Target, a DUF4176 domain-containing protein from Bacillaceae: MLLKKNYLPVGSVVGLYNDSRRLLVIGRQMFSETNHVIRDYAAVDYPNGFTDPKEQLVLFNKQDIEVVYHYGYVDQKELQLDELLTEAEAGKKENKEQ

Starting antibody Fv: VH: QVQLQHSGGGLEQPGGSLRISCAASGFDVDLYAMSWVRQAPGKGLQWVSTIGVWSDGTHYADSVRGRFTVSRDTSKNMVYLQMNSLRVEDTALYYCVKGLHRSAFWGQGTLVTVSS VL: DIQMTQSPATLSVSPGETVTLSCRASQSIDSYLAWYRHKAGQAPMILVSGKLRRASGAPARFSGSGYGTEFTLTITSLQSEDFAVYYCLQTGSYPHTFGQGTKVEVK

The predicted pose of the binder on its target:
Amino acid sequence: MLLKKNYLPVGSVVGLYNDSRRLLVIGRQMFSETNHVIRDYAAVDYPNGFTDPKEQLVLFNKQDIEVVYHYGYVDQKELQLDELLTEAEAGKKENKEQ
Amino acid sequence: QVQLQHSGGGLEQPGGSLRISCAASGFDVDLYAMSWVRQAPGKGLQWVSTIGVWSDGTHYADSVRGRFTVSRDTSKNMVYLQMNSLRVEDTALYYCVKGLHRSAFWGQGTLVTVSS
Amino acid sequence: DIQMTQSPATLSVSPGETVTLSCRASQSIDSYLAWYRHKAGQAPMILVSGKLRRASGAPARFSGSGYGTEFTLTITSLQSEDFAVYYCLQTGSYPHTFGQGTKVEVK
Repeated sequence: MLLKKNYLPVGSVVGLYNDSRRLLVIGRQMFSETNHVIRDYAAVDYPNGFTDPKEQLVLFNKQDIEVVYHYGYVDQKELQLDELLTEAEAGKKENKEQ
Repeated sequence: QVQLQHSGGGLEQPGGSLRISCAASGFDVDLYAMSWVRQAPGKGLQWVSTIGVWSDGTHYADSVRGRFTVSRDTSKNMVYLQMNSLRVEDTALYYCVKGLHRSAFWGQGTLVTVSS
Repeated sequence: DIQMTQSPATLSVSPGETVTLSCRASQSIDSYLAWYRHKAGQAPMILVSGKLRRASGAPARFSGSGYGTEFTLTITSLQSEDFAVYYCLQTGSYPHTFGQGTKVEVK
């Protein structure tokens, strides 16, 4: 039985409450220099993908997602990465408490 | 074709429990944020609860937190609201809603009446 | 919790008029706002969402604008089905909150 996965895998396609676009997830735990916080996800336009290296990534958190149109590919490597991302999230909470 | 079929409404006494249900067809309840919204007689719309996608989890209005539990059964494509410790002010028409923005689709609602 | 305040509470107008309804958030919700029309005996109908774009199936006479804390819904040339209650909804943070509603009624 698989444990509950914390993050959507890269390659997932989602829609946000405040955005009419479909977004392709390409990253997790992305630092936003504009807002000085870590966001849960980074994405680009679906289906265009990353077409211009100067384009801004769309950064958002799990609660911003209204719909998942497609779950990305999941294998053992992705599950191991999900565990590392989950540990990093917990470690940051402990560091703030120091 | 998207459909949301309500069931489980009715009359209860204060302190009682009731489970209301929403059967979905035409989409997977696992892929959308699913919400309960209610309207008490003579009042406006009130958001009650959302079960979000993936790890967003469950969320509740302050007035129902600790008393209500939202859940889904992906094998039956159902969304539930378990209402415990019912109060008279919980009397309302309860809507099951797919999304709340661009994806929004509302069921017809089910009436829950709480009175002694 | 984010409080959503709608104004006016009631608006008495004639068919064919153009009206603007207001919604104010107690703190910024960026563009996480939707507008609903609710006619008695029917489920609420979404009119505007997704960076204030008109929702699929919503009549062209509805348009939304705003960002942050101040939002408006404009209805041009009111039709008979537009005499109803209108709600704004924020989904920028939990708990999600509706405004108290604006009733648009025939003069």

The site comprises the target's strand from Glu66 to Tyr69 with its flanking residues, the segment from Gly15 to Arg21, and residues near the N-terminus. Numbering is sequential along each chain; antibody residues are marked VH or VL, and unmarked residues are the target's. All structures and effects come from computational prediction and comparison of modelled interfaces, not from measurement.

## Variant 1

The substitutions are VH leucine 31 to asparagine, VH tryptophan 54 to phenylalanine, VL arginine 53 to lysine and VL threonine 91 to isoleucine. VH Leu31 contacts Val68 and Tyr71, VH Trp54 hydrogen-bonds to the backbone from Lys5 to Tyr7, VL Arg53 bonds to Ser20, and VL Thr91 rests against Tyr17.

Predicted affinity is lower. VH Asn31 bonds to Tyr71, but phenylalanine lacks the indole NH donor and the lysine scarcely reaches Ser20. The lost hydrogen bonds may be responsible.

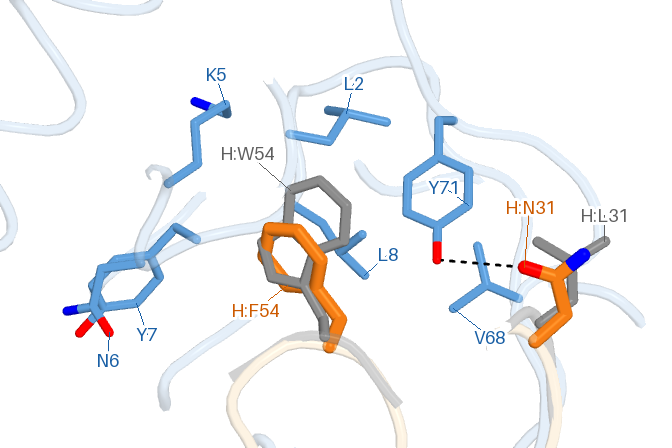
VH tryptophan 54 to phenylalanine and leucine 31 to asparagine near Asn6, Val68 and Tyr71, with old side chains gray, new ones orange and target residues blue. Dashes in these pictures mark polar contacts in a single prediction; the discussion ignores those that don't recur across predictions.

## Variant 2

This variant changes VH aspartate 30 to leucine, VH alanine 33 to phenylalanine and VH histidine 101 to lysine. The aspartate grazes Tyr71, the alanine pairs its backbone with Glu66, and the histidine bonds to Tyr17 and Glu66.

The set is predicted to impair binding severely, and no reliable pose emerges. A phenyl ring may not fit beside Glu66, although no substitution is isolated.

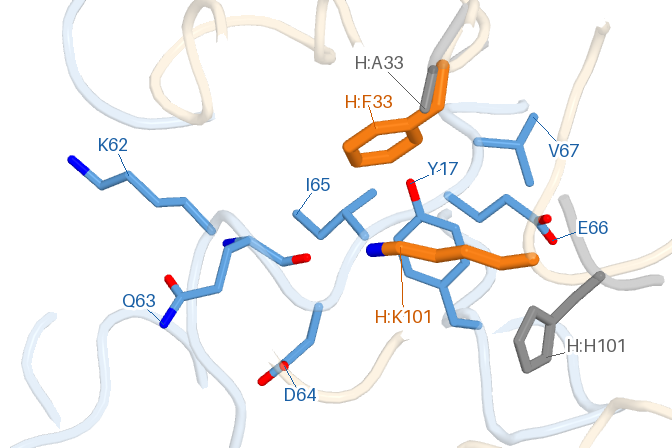
VH histidine 101 to lysine and alanine 33 to phenylalanine, overlaid on the parent pose near Tyr17 and Glu66.

## Variant 3

The only substitution is VH valine 53 to alanine, at a position that packs against Ile65 and Val68.

Predicted affinity is lower. Alanine retains Ile65 but loses Val68, and VH Trp54 loses its bond to Tyr7. In this background, the larger side chain appears to support the neighbouring contacts.

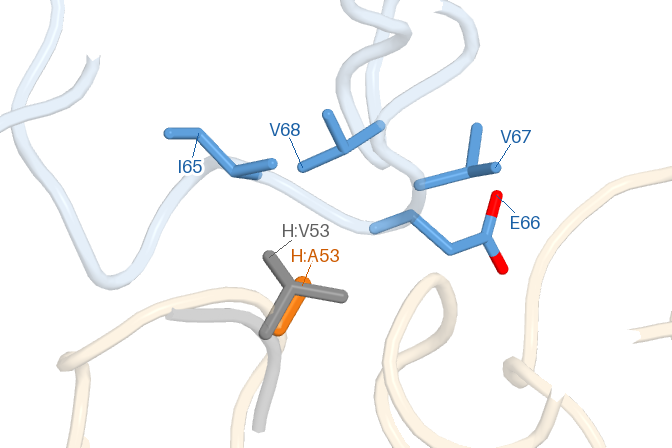
VH valine 53 to alanine beside Ile65 and Val68.

## Variant 4

VH leucine 31 to glutamine is combined with VH glycine 99 to histidine and VL histidine 96 to methionine. The leucine contacts Val68 and Tyr71, while the glycine and histidine only brush Glu66 and Tyr17, respectively.

Predicted affinity is far lower, with the complex too uncertain to assign contacts. Crowding near Glu66 after the loss of glycine is one possibility.

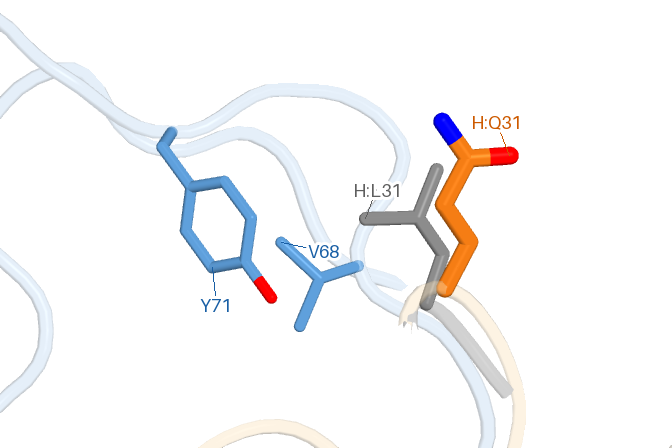
VH leucine 31 to glutamine, overlaid on the parent pose near Val68 and Tyr71.

## Variant 5

VH threonine 50 to isoleucine alters a residue in marginal contact with Tyr17.

The substitution is predicted to impair binding. Isoleucine makes the same faint contact, so the contacts do not explain the result; a polar group may be preferred here.

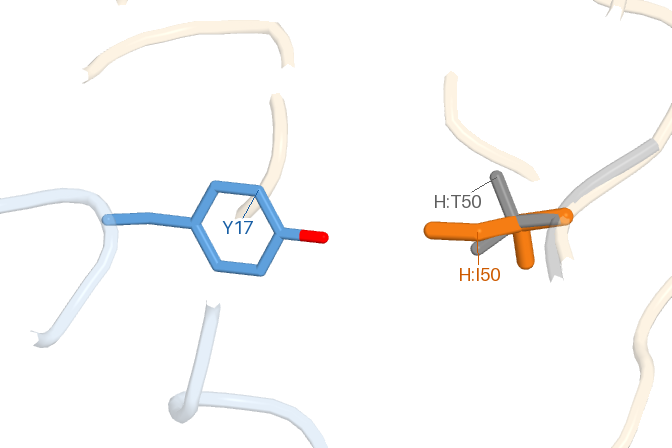
VH threonine 50 to isoleucine near Tyr17.

## Variant 6

The substitutions are VH serine 103 to asparagine, VL tyrosine 32 to arginine and VL glycine 50 to asparagine. The serine lies at the edge of Glu66, the tyrosine packs against Tyr17 and bonds to Asn18 and Asp64, and the glycine skims Tyr17 to Asp19.

Together they lower predicted affinity. VL Arg32 forms a salt bridge with Asp64, and VL Asn50 meets Asp19 and Ser20. However, VL Lys51 loses its backbone pairing with Asn18 and its salt bridge with Asp19, which may outweigh those gains.

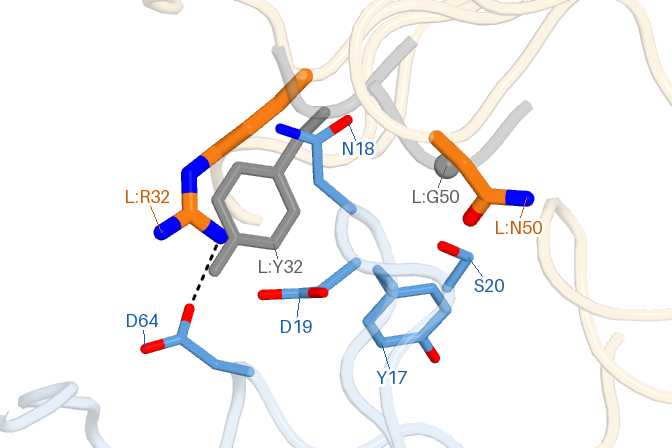
VL tyrosine 32 to arginine and glycine 50 to asparagine near Asn18, Asp19 and Asp64.

## Variant 7

This variant carries VH serine 55 to aspartate, VH serine 103 to threonine and VL aspartate 30 to glycine. VH Ser55 bonds to the Asn6 backbone, VH Ser103 grazes Glu66, and VL Asp30 has no stable contact.

Predicted affinity is lower, despite a salt bridge from VH Asp55 to Lys62 and a hydrogen bond from VH Thr103 to Glu66. These may not compensate for the lost bond to Asn6.

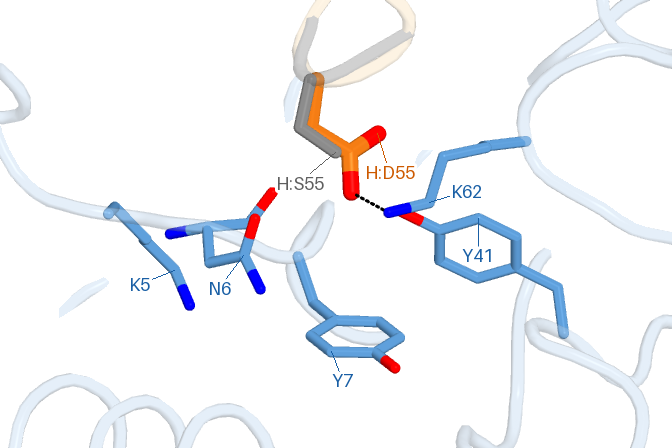
VH serine 55 to aspartate near Asn6 and Lys62.

## Variant 8

VH histidine 101 to threonine is made alone. The histidine packs against Tyr17 and bonds to its backbone, while its own backbone bonds to Glu66.

This is predicted to improve binding, and the variant becomes the parent sequence. Threonine keeps the backbone bond, adds a side-chain bond to Glu66 and bonds to the Asn18 backbone. VH Arg102 also gains contacts with Gly15 and Arg21, although VL Ser31 and VL Tyr32 lose bonds to Asn18. A compact hydroxyl-bearing residue probably bridges these target segments better than a ring.

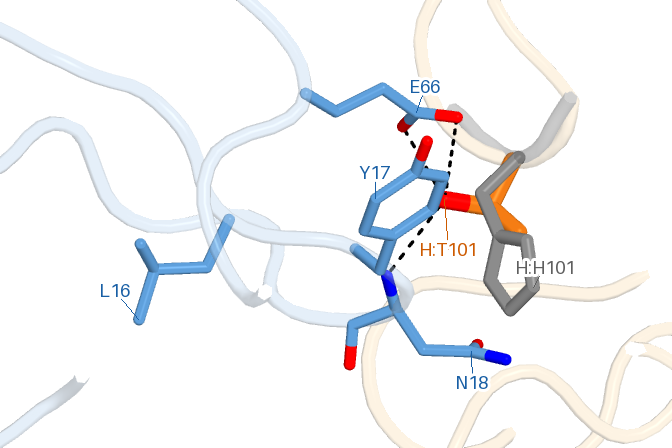
VH histidine 101 to threonine among Tyr17, Asn18 and Glu66.

## Variant 9

The substitutions are VH leucine 31 to asparagine, VH valine 53 to alanine and VL histidine 96 to phenylalanine. The original residues contact, respectively, the Val68 backbone, Ile65 and Val68, and Tyr17.

Predicted affinity is essentially unchanged, and the parent sequence is retained. The backbone pairing and Tyr17 packing persist, while VH Ala53 trades Val68 for Glu66. Its earlier penalty may be offset or may depend on the background.

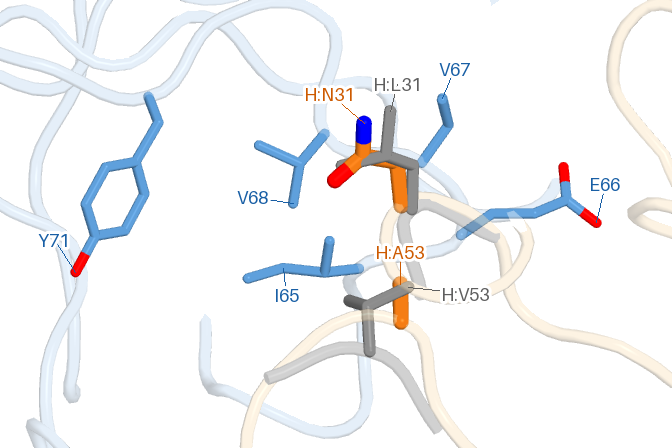
VH valine 53 to alanine and leucine 31 to asparagine along Ile65 to Val68.

## Variant 10

VH leucine 31 to arginine and VH aspartate 56 to threonine accompany VL leucine 33 to tyrosine and VL threonine 91 to alanine. The leucines bond through their backbones to Val68 and Asn18, respectively; the aspartate touches Lys62 and Gln63, and the threonine touches Tyr17.

Predicted affinity is much lower. VH Arg31 reaches Tyr69 and Tyr71, but VH Thr56 loses Gln63 and VL Ala91 makes little contact with Tyr17. VL Gly50 and VL Lys51 also lose backbone bonds to Asn18, suggesting a disturbed grip on that loop.

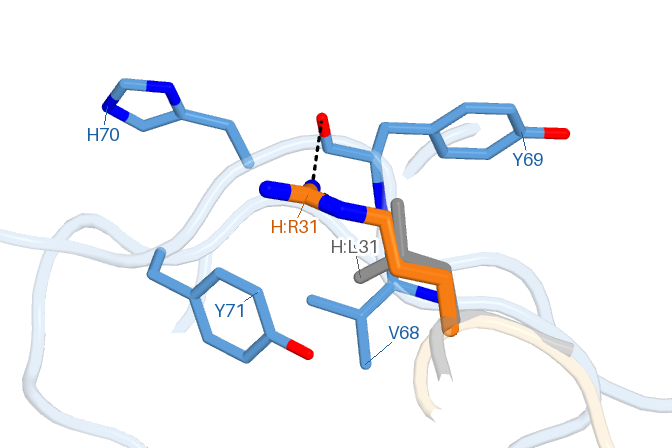
VH leucine 31 to arginine near Val68, Tyr69 and Tyr71.

## Variant 11

The substitutions are VH glycine 99 to leucine, VL glycine 50 to serine, VL threonine 91 to histidine and VL tyrosine 94 to asparagine. The glycines lie by Glu66 and Asn18, respectively, the threonine packs against Tyr17, and the tyrosine contacts Tyr17 and Gln63.

The combination is predicted to impair binding greatly and yields no dependable pose. Each glycine is also replaced in an earlier unfavourable variant, so limited space is a plausible, unproven cause.

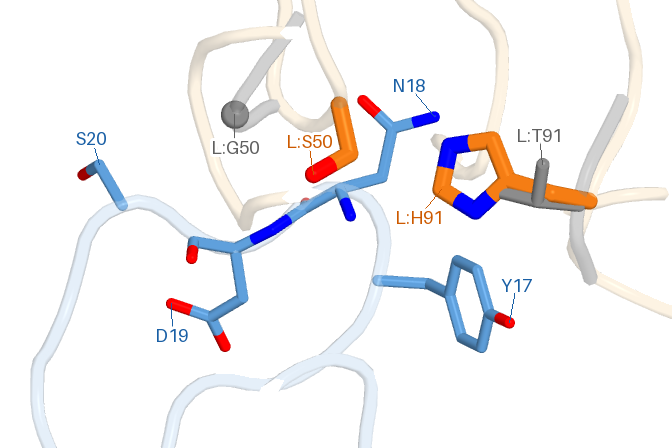
VL glycine 50 to serine and threonine 91 to histidine, overlaid on the parent pose near Tyr17 to Ser20.

## Variant 12

All substitutions are in VH: valine 53 to alanine, glycine 57 to leucine, arginine 102 to isoleucine and serine 103 to threonine. The valine touches Ile65 and Val68, while the glycine and serine make no stable contact. The arginine contacts Gly15, Asp19 to Arg21, Glu66 and Tyr69, but sits near the like charge of Arg22.

Predicted affinity is higher, making this the parent sequence. VH Ile102 packs against Gly15, Asn18, Asp19, Glu66 and Val67, and VH Leu57 reaches Lys62 and Gln63. VH Ala53 now touches Val67, and the VH Thr103 backbone bonds to Glu66. Added packing and relief of charge repulsion may both contribute.

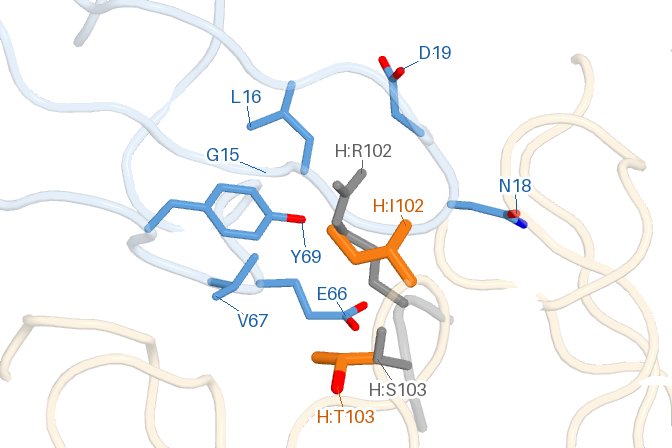
VH arginine 102 to isoleucine and serine 103 to threonine near Gly15, Asn18, Glu66 and Val67.

## Variant 13

VH threonine 103 to serine reverts a residue whose backbone bonds to Glu66.

Predicted affinity stays about the same, and the parent keeps threonine. Serine preserves the backbone bond, so the threonine methyl group is unlikely to explain the preceding gain.

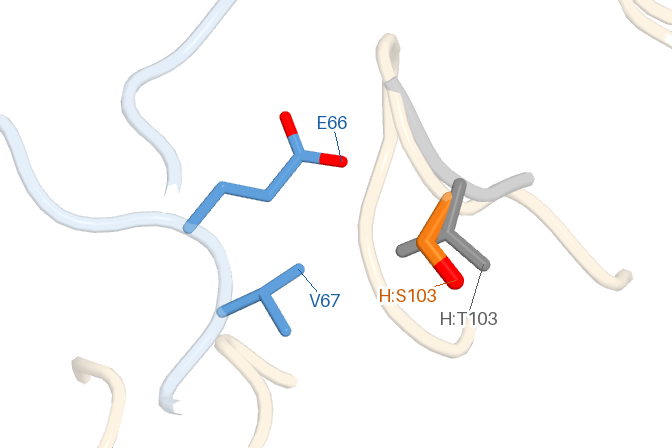
VH threonine 103 to serine beside Glu66 and Val67.

## Variant 14

This variant changes VH aspartate 30 to arginine, VH leucine 31 to asparagine and VH threonine 50 to asparagine. The aspartate forms a salt bridge with Lys4, the leucine pairs with and packs against Val68, and the threonine grazes Tyr17.

The set is predicted to improve binding and is carried forward. VH Arg30 makes no stable contact, VH Asn31 keeps the backbone pairing, and VH Asn50 hydrogen-bonds to Tyr17. VH Thr103 also adds a side-chain bond to Glu66. The new bonds may explain the gain, though no substitution is isolated.

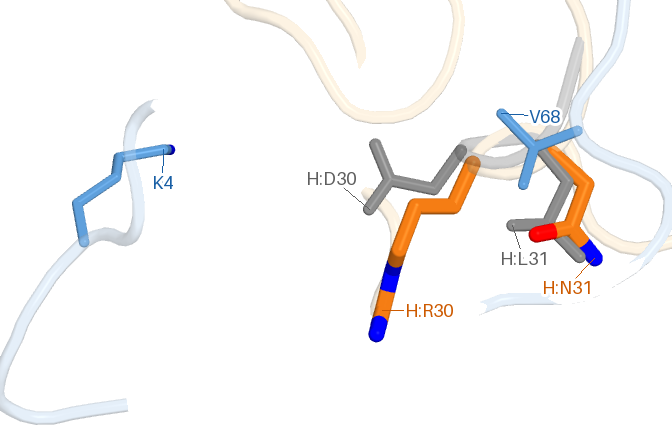
VH leucine 31 to asparagine and aspartate 30 to arginine, with Lys4 and Val68.

## Variant 15

The VH substitutions are alanine 33 to proline, tryptophan 54 to valine, aspartate 56 to serine and isoleucine 102 to leucine. The alanine pairs with the Glu66 backbone, the tryptophan covers Leu8, Val68 and Tyr71, the aspartate forms a salt bridge with Lys4, and the isoleucine packs between Gly15 and Val67.

Predicted affinity is far lower. Proline, lacking a backbone NH, loses the Glu66 pairing; valine retains only Leu8, serine loses Lys4, and leucine loses Asn18 and Val67. Any of these losses could contribute.

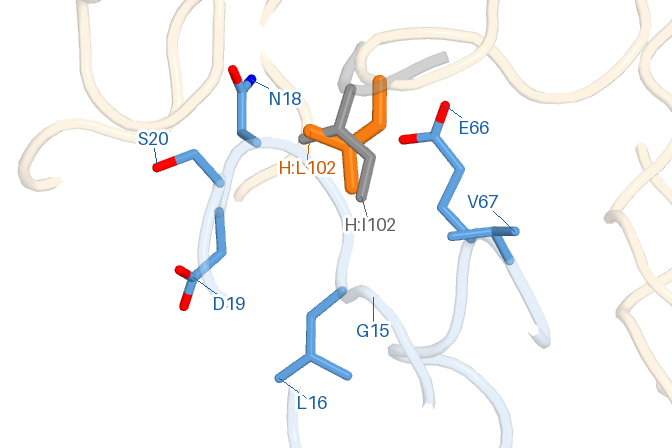
VH isoleucine 102 to leucine near Gly15, Asn18, Glu66 and Val67.

## Final design and target preferences

Variant 14 is the best overall, with a confidently modelled interface and much higher predicted affinity than the start. It accumulates the substitutions of variants 8, 12 and 14, all in VH.

Final sequence: VH: QVQLQHSGGGLEQPGGSLRISCAASGFDVRNYAMSWVRQAPGKGLQWVSNIGAWSDLTHYADSVRGRFTVSRDTSKNMVYLQMNSLRVEDTALYYCVKGLTITAFWGQGTLVTVSS VL: DIQMTQSPATLSVSPGETVTLSCRASQSIDSYLAWYRHKAGQAPMILVSGKLRRASGAPARFSGSGYGTEFTLTITSLQSEDFAVYYCLQTGSYPHTFGQGTKVEVK

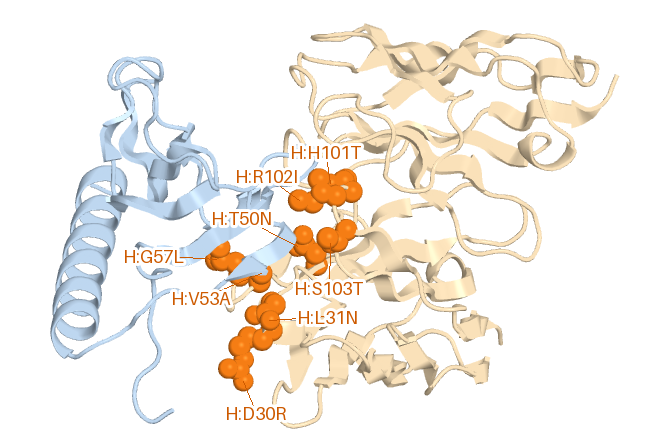
The final complex, with the target pale blue, the antibody pale orange and side chains that differ from the start as orange spheres.

The predictions favor backbone pairing of VH 31 and VH 33 with Val68 and Glu66, and hydrogen bonds from VH 100 to VH 103 converging on Glu66. The clearest side-chain preference is threonine at VH 101, bridging Glu66 and Asn18. Evidence from combined substitutions supports isoleucine at VH 102, leucine at VH 57, a polar partner for Tyr17 at VH 50, tryptophan at VH 54 and aspartate at VH 56. VH 103 accepts serine or threonine, whereas the value of valine at VH 53 appears to depend on context.

The predictions also favor preserving the VL contacts with Tyr17 and Asn18. They argue against isoleucine at VH 50 and, less certainly, against proline or bulk at VH 33, replacing the glycines at VH 99 and VL 50, and trading backbone hydrogen bonds for new salt bridges.